# Minibinder mutations against a phospholipase A2-like protein

The target was a phospholipase A2-like protein from Neoptera, possibly a single domain of it.

Target sequence: MKVSAKERQGPEGRENARRPRLSEQGRSVRIDESEEPATSKWEQCQDSPKTAGTKWCGSGNISESYDDLGVNRETDACCREHDYCPDLIEAGGTGHGLTNGALYTRLNCECDQKFYDCLMKVGDLSSKQVGVTYFDVLNTQCFREDYPIRSCKRYSPIVRKRCLEYEFDEESPKQWQWFDVPFF

Starting minibinder: RRRSLFHELLELAQAFDPFLEYAKENGNPEEAFEQFKKTARKRFPDDEFREFVDKFFEVYYEYFLDEFLDQ

In silico complex, binder last:
């Protein structure tokens, strides 16, 4: 499962850490030396990358066209719409006077809210995996123009602290700022 | 350019299902999840991703148990 709009850079950075197709080191030849036994009952689980039934969820532009959806069509359509978010700030980038210090792209809150609602409406296994990974695990923020945040009136539980309800300074001009995303 | 963290975590979520299926067939969900964690940690050896991988396990452990118990 994947979720990410505008991950058009896909594997942007050269991830120098190799992702082994095998779980352990396999080496030929050196008698009685460094080869790890690869006989774990878990080997058949470890080495097969699952092709997601989605083409738009975080892998960049692997679709051949706008209408080219994976097997999990409804979830993939949510990702496709999210990928077309017109207002984003790439990892390390700047926009609207904001700097995105995260390791991943952050989007306008309208895009993330539409994504949230879309995945909730689909309600199947793939949409849940995408939604949980994006909203709960990644713990991103989104940006929008709104009255300045004065304080957070209510937080989620401390382990997963997010602001659930903001207090605004409605006497000041609106400004661009970061907001927590909802839990999925 | 660096690979998207989201891509990596979602690929990890995709790798989850074979371990779940194995656990259902063999009746040992705790061992299966421990092996899944070992496999996942080899894919993310860098400290900068460690908090996200730990969060992934926290979130997906509950998901894994729910799926196992539904069988």
């Amino acid at each position: 499962m994947k979720v990410s709009a505008k991950e058009r850079q896909g594997p942007e950075g050269r991830e120098n850490a190799r992702r082994p197709r095998l779980s352990e080191q396999g080496r030929s030849v050196r008698i009685d030396e460094s080869e790890e036994p690869a006989t774990s009952k878990w080997e058949q689980c470890q080495d097969s990358p699952k092709t997601a039934g989605t083409k738009w969820c975080g892998s960049g532009n692997i679709s051949e066209s706008y209408d080219d959806l994976g097997v999990n069509r409804e979830t993939d359509a949510c990702c496709r719409e999210h990928d077309y978010c017109p207002d984003l700030i790439e990892a390390g980038g700047t926009g609207h006077g904001l700097t995105n210090g995260a390791l991943y792209t952050r989007l306008n809150c309208e895009c993330d809210q539409k994504f949230y609602d879309c995945l909730m409406k689909v309600g199947d296994l793939s949409s849940k995996q995408v939604g949980v990974t994006y909203f709960d695990v990644l713990n991103t923020q989104c940006f929008r123009e709104d009255y300045p945040i004065r304080s957070c009136k209510r937080y989620s539980p401390i382990v997963r602290k997010r602001c659930l309800e903001y207090e605004f300074d409605e006497e000041s001009p609106k400004q661009w700022q970061w907001f927590d995303v909802p839990f999925f | 350019r660096r690979r998207s963290l989201f891509h990596e975590l979602l690929e990890l979520a995709q790798a989850f299902d074979p371990f779940l299926e194995y656990a259902k067939e063999n009746g040992n969900p705790e061992e299966a999840f421990e092996q899944f964690k070992k496999t996942a940690r080899k894919r993310f050896p860098d400290d900068e991703f460690r908090e996200f991988v730990d969060k992934f396990f926290e979130v997906y452990y509950e998901y894994f148990l729910d799926e196992f118990l539904d069988q």

All structures and outcomes described here were computed, and none was measured experimentally.

## Trial 1: K42Y

Binder Lys42, on helix 2, had no stable target contact. Its mutation to tyrosine left predicted binding about the same, so the starting design remained the reference. Tyrosine found no lasting partner either, which probably explains the indifference.

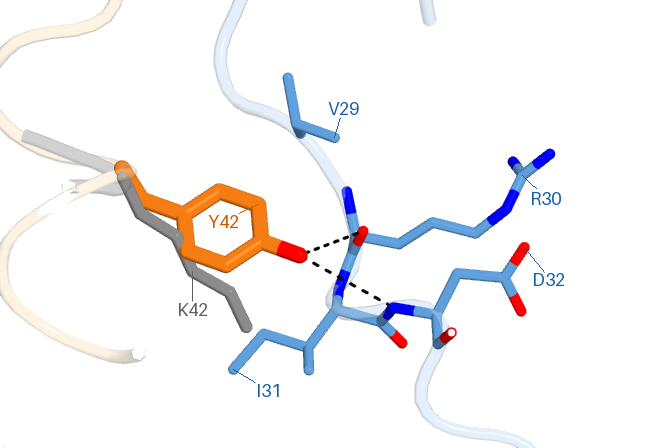
K42Y near target Val29 to Asp32, with the old binder overlaid on the new pose, the old side chain gray, the new one orange and target residues blue. These views use one predicted model apiece and draw its polar contacts as dashes; a bond that most other predictions lack is treated as absent in the text.

## Trial 2: F19Y

Binder Phe19, on helix 1, rested against target Trp42 and Cys45. Tyrosine here was predicted to strengthen binding, and this design became the reference. The ring kept both partners, while a shifted pose brought binder Val59 against target Asp136. The added hydroxyl made no evident hydrogen bond to the target, so the benefit may have been indirect.

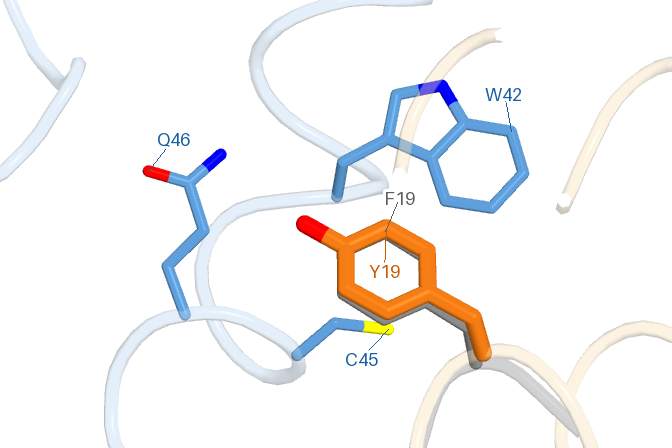
F19Y beside target Trp42, Cys45 and Gln46.

## Trial 3: A32Q

Binder Ala32, on helix 2, lay against target Trp42. The glutamine variant underperformed the reference in silico and was dropped. Gln32 held no consistent contact, and the binder adopted a different pose. The longer, polar side chain probably did not fit where a methyl group had met the indole.

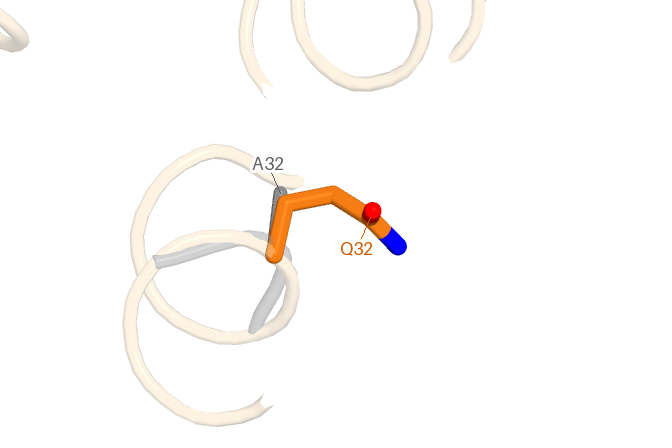
A32Q, with the old binder overlaid on the new pose and no target residue near enough to show.

## Trial 4: Q14S

Binder Gln14, on helix 1, only grazed target Gln129. Serine performed about as well in silico and was not adopted. It brushed target Thr51 instead, suggesting a peripheral position where neither side chain contributed much.

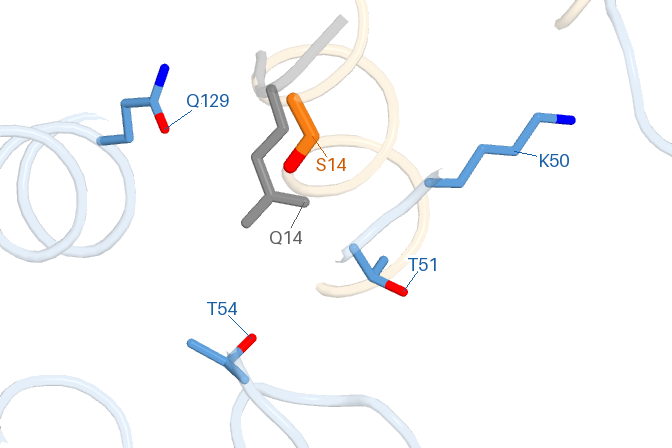
Q14S with target Lys50, Thr51, Thr54 and Gln129.

## Trial 5: L10M

On helix 1, binder Leu10 contacted target Gln129 and Val130. Methionine made little difference to predicted binding, and leucine stayed. Met10 lay against target Val130 and Thr133, so one flexible hydrophobic side chain apparently substituted for another of similar size.

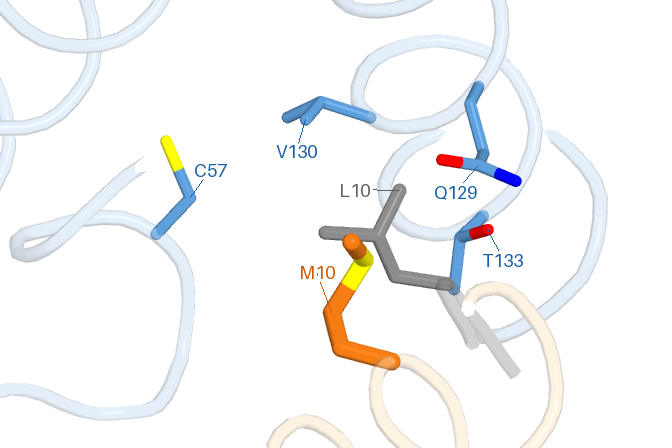
L10M among target Cys57, Gln129, Val130 and Thr133.

## Trial 6: P18D and F56L

Binder Pro18, on helix 1, touched target Cys45, and binder Phe56, on helix 3, touched target Val137. Together the mutations were predicted to weaken binding and were discarded. Both new residues kept those partners, but binder Glu31 lost its salt bridge to target Lys41, and binder Ala13 its backbone hydrogen bond to target Gln129. Either the added charge or the smaller hydrophobe could have disturbed the fit.

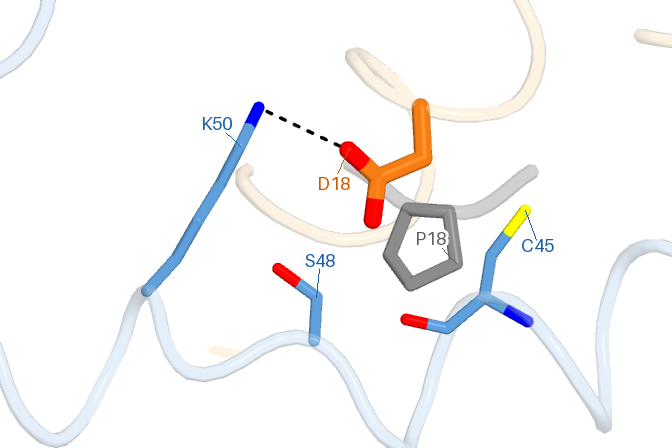
P18D near target Cys45, Ser48 and Lys50.

## Trial 7: Q35N

Binder Gln35, on helix 2, leaned on target Trp42. Shortening it to asparagine left the computed outcome essentially unchanged, and the reference stood. Asn35 still reached the tryptophan, so the extra methylene seemed dispensable.

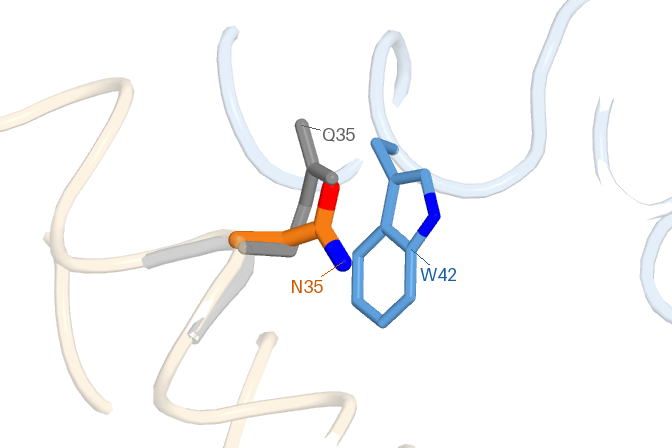
Q35N beside target Trp42, with the old binder overlaid on the new pose.

## Trial 8: A13Y

Binder Ala13, on helix 1, hydrogen-bonded through its backbone to target Gln129. Tyrosine was predicted to weaken binding greatly and was rejected. The ring contacted target Gln129 and Val132, but binder Tyr60 lost its hydrogen bond to the target Gln129 backbone, and binder Val59 left target Asp136. The added bulk probably displaced helix 3.

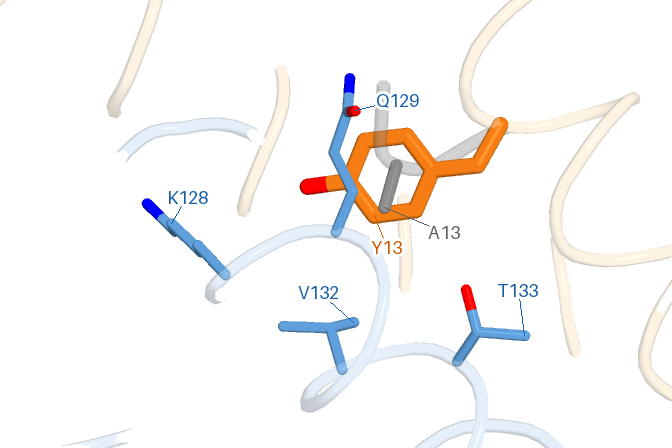
A13Y with target Lys128, Gln129, Val132 and Thr133.

## Trial 9: Y19F and K55R

Binder Tyr19 sat against target Trp42 and Cys45, while binder Lys55, on helix 3, met target Val137. The double mutant roughly matched the reference in silico and was not kept. Arg55 hydrogen-bonded to the target Val137 backbone and touched target Asn139 and the like-charged Arg160. Binder Phe19 retained only target Cys45. Given trial 2, a useful arginine may have offset the loss of tyrosine.

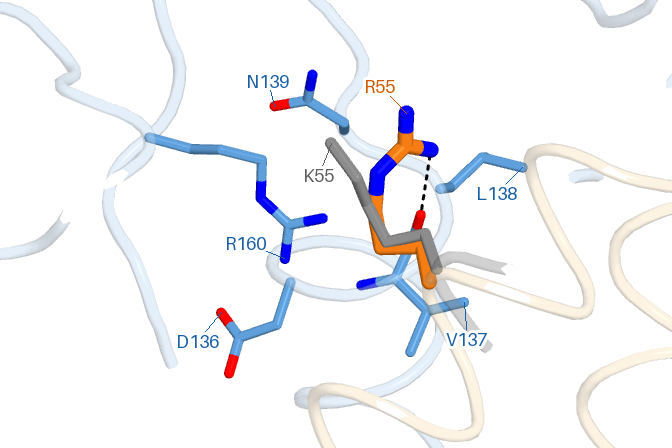
K55R near target Asp136 to Asn139 and Arg160.

## Trial 10: F52M and F56Y

On helix 3, binder Phe52 covered target Tyr104 and Leu138, and binder Phe56 met target Val137. This pair underperformed by a wide margin in silico, so both phenylalanines stayed. Met52 only skimmed target Val137 and Leu138, whereas Tyr56 kept the old contact. Lost aromatic packing was a plausible cause, although a poorly accommodated hydroxyl at binder position 56 could also have contributed.

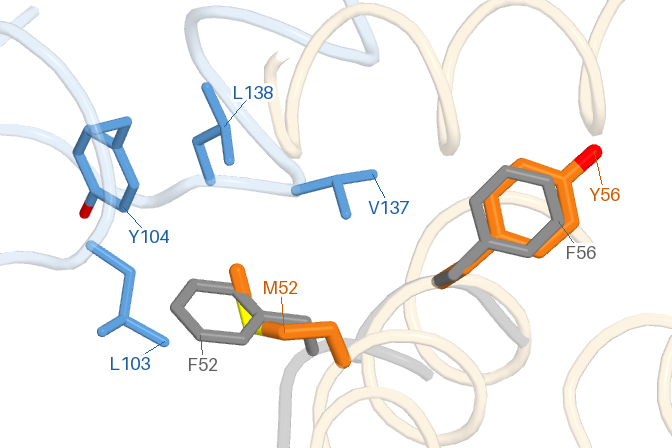
F52M and F56Y with target Leu103, Tyr104, Val137 and Leu138.

## Trial 11: D17Y

Binder Asp17, on helix 1, formed a hydrogen bond with target Gln129. Predicted binding weakened with tyrosine, which was set aside. The ring lay against target Leu125 and Gln129, but the hydrogen bond disappeared, as did those from binder Ala13 and Tyr60 to the same glutamine. Nonpolar contact apparently could not replace this polar network.

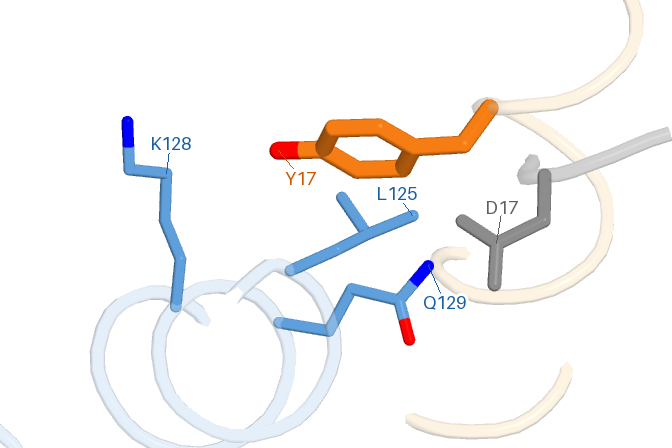
D17Y beside target Leu125, Lys128 and Gln129.

## Trial 12: F6I and E8K

On helix 1, binder Phe6 nestled among target Cys57, Gly58, Thr133 and Tyr134, while binder Glu8 had no persistent partner. The combination underperformed in silico and was dropped. Ile6 reached only target Tyr134 and Leu138, and Lys8 did not engage the target. Losing a ring that spanned a target loop and helix seemed the likelier cause, though the charge reversal was not tested alone.

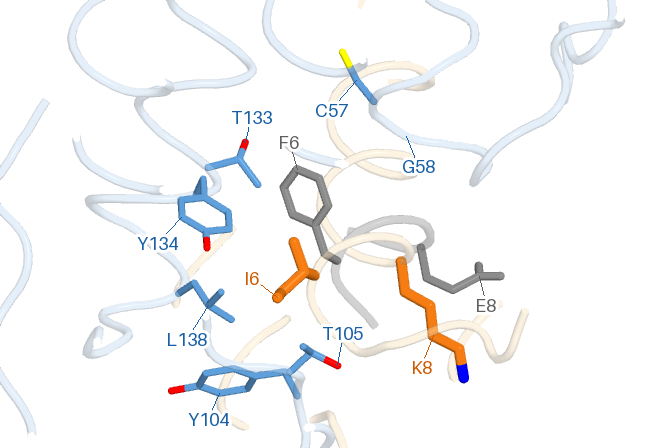
F6I and E8K with target residues including Cys57, Gly58, Thr133, Tyr134 and Leu138.

## Trial 13: Y63F

In the reference, binder Tyr63 on helix 3 lacked a stable target contact. Phenylalanine outperformed it in silico, giving a new reference. Phe63 settled against target Leu125, Lys128 and Gln129, and binder Glu67 also reached target Leu125. Without a hydroxyl to keep solvated, the ring could probably sit more easily on the leucine and the nonpolar stems of its neighbours.

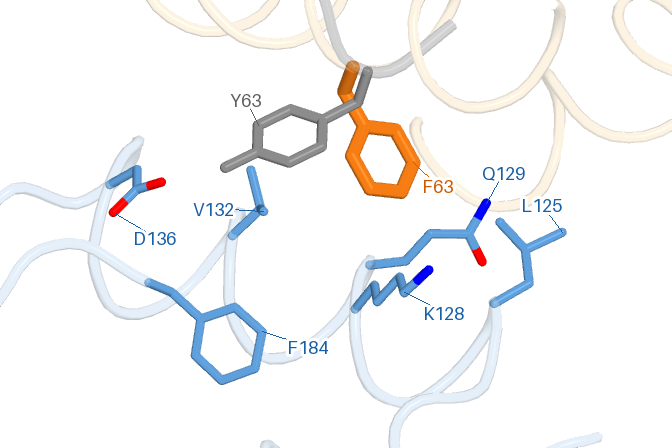
Y63F with target residues including Leu125, Lys128, Gln129 and Val132.

## Trial 14: R1D and K55A

Binder Arg1, in the terminal loop, had no regular partner, while binder Lys55 touched target Val137 and the like-charged Arg160. Predicted binding was about level after both mutations, and neither was retained. Asp1 remained unengaged, and Ala55 scarcely reached target Val137. Relief from charge repulsion may have balanced the lost packing.

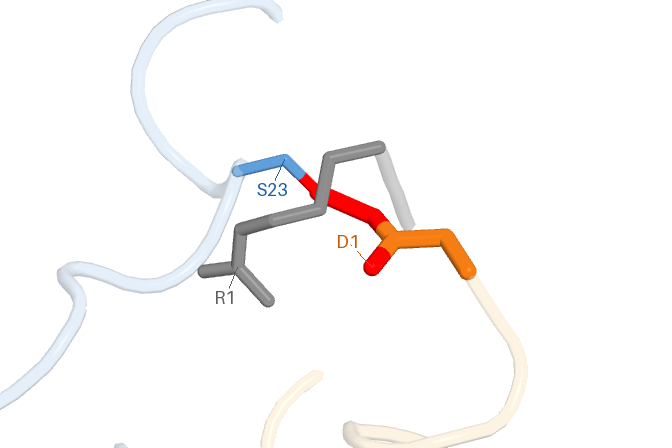
R1D near target Ser23, with the old binder overlaid on the new pose.

## Trial 15: F16S and P18F

On helix 1, binder Phe16 lightly brushed target Leu125 and Gln129, and binder Pro18 rested on target Cys45. The result in silico was a near tie, leaving the reference in place. Ser16 grazed target Gln129, while Phe18 contacted both Cys45 and Trp42 of the target. Binder Glu31 and Ala32 lost that tryptophan, so the ring seemingly traded one set of contacts for another.

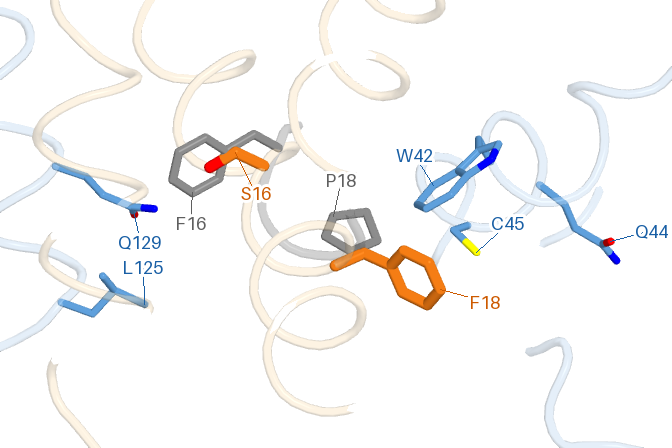
P18F and F16S with target Trp42, Gln44, Cys45, Leu125 and Gln129.

## Trial 16: H7G and K55R

Binder His7, on helix 1, lay against target Gly58 and Ser59 and hydrogen-bonded to the serine. Binder Lys55 touched target Val137 and Arg160. The two mutations together were predicted to strengthen binding and were carried forward.

Arg55 kept target Val137, added a hydrogen bond to its backbone and no longer sat close to target Arg160. Gly7 made only marginal contact, but binder Arg3 now reached target Ser59, and binder Leu10 reached target Cys57. Arginine's extra hydrogen-bond donors and the room left by histidine may both have helped, but neither mutation was isolated.

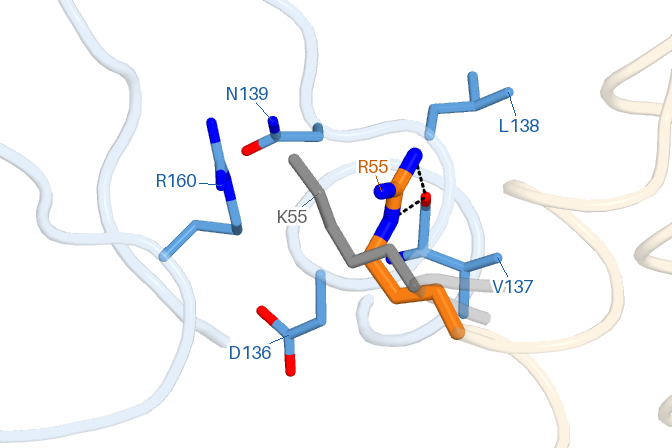
K55R with target Asp136, Val137, Leu138, Asn139 and Arg160.

## The design with H7G, F19Y, K55R and Y63F

Trial 16 gave the best design overall, which far outperformed the starting minibinder in silico and had a confidently predicted interface.

Final sequence: RRRSLFGELLELAQAFDPYLEYAKENGNPEEAFEQFKKTARKRFPDDEFREFVDRFFEVYYEFFLDEFLDQ

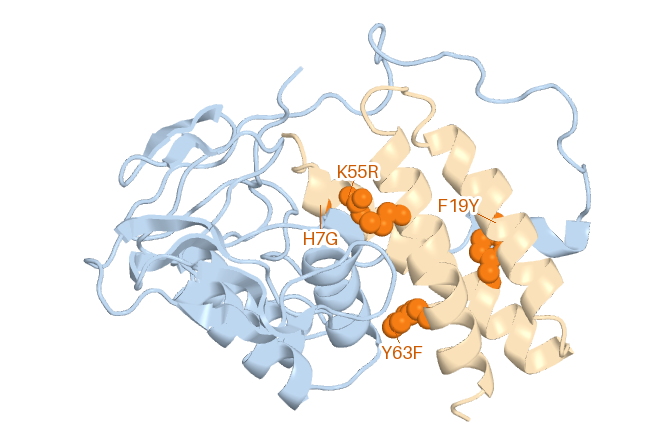
The whole final complex, with the target pale blue, the binder pale orange and side chains that differ from the start as orange spheres.

## What the predictions favored

The predictions favored hydrophobic coverage of the target from Leu125 to Leu138 and of the adjoining loops. Binder Phe6, Phe52, Phe56 and Phe63 supplied the rings, and position 10 accepted leucine or methionine. Every variant replacing Phe6, Phe52 or Phe56 underperformed, although each carried two mutations.

Polar anchors accompanied this packing. Binder Asp17, Tyr60 and the Ala13 backbone hydrogen-bonded to target Gln129. Binder Arg55, favored together with Gly7, hydrogen-bonded to the target Val137 backbone.

Around target Trp42 and Cys45, the preferred binder residues were tyrosine at 19 and a small alanine at 32, with either amide tolerated at 35. The predictions argued against bulk at binder positions 13 and 32, and against exchanging the hydrogen bonds around target Gln129 for additional aromatic contact.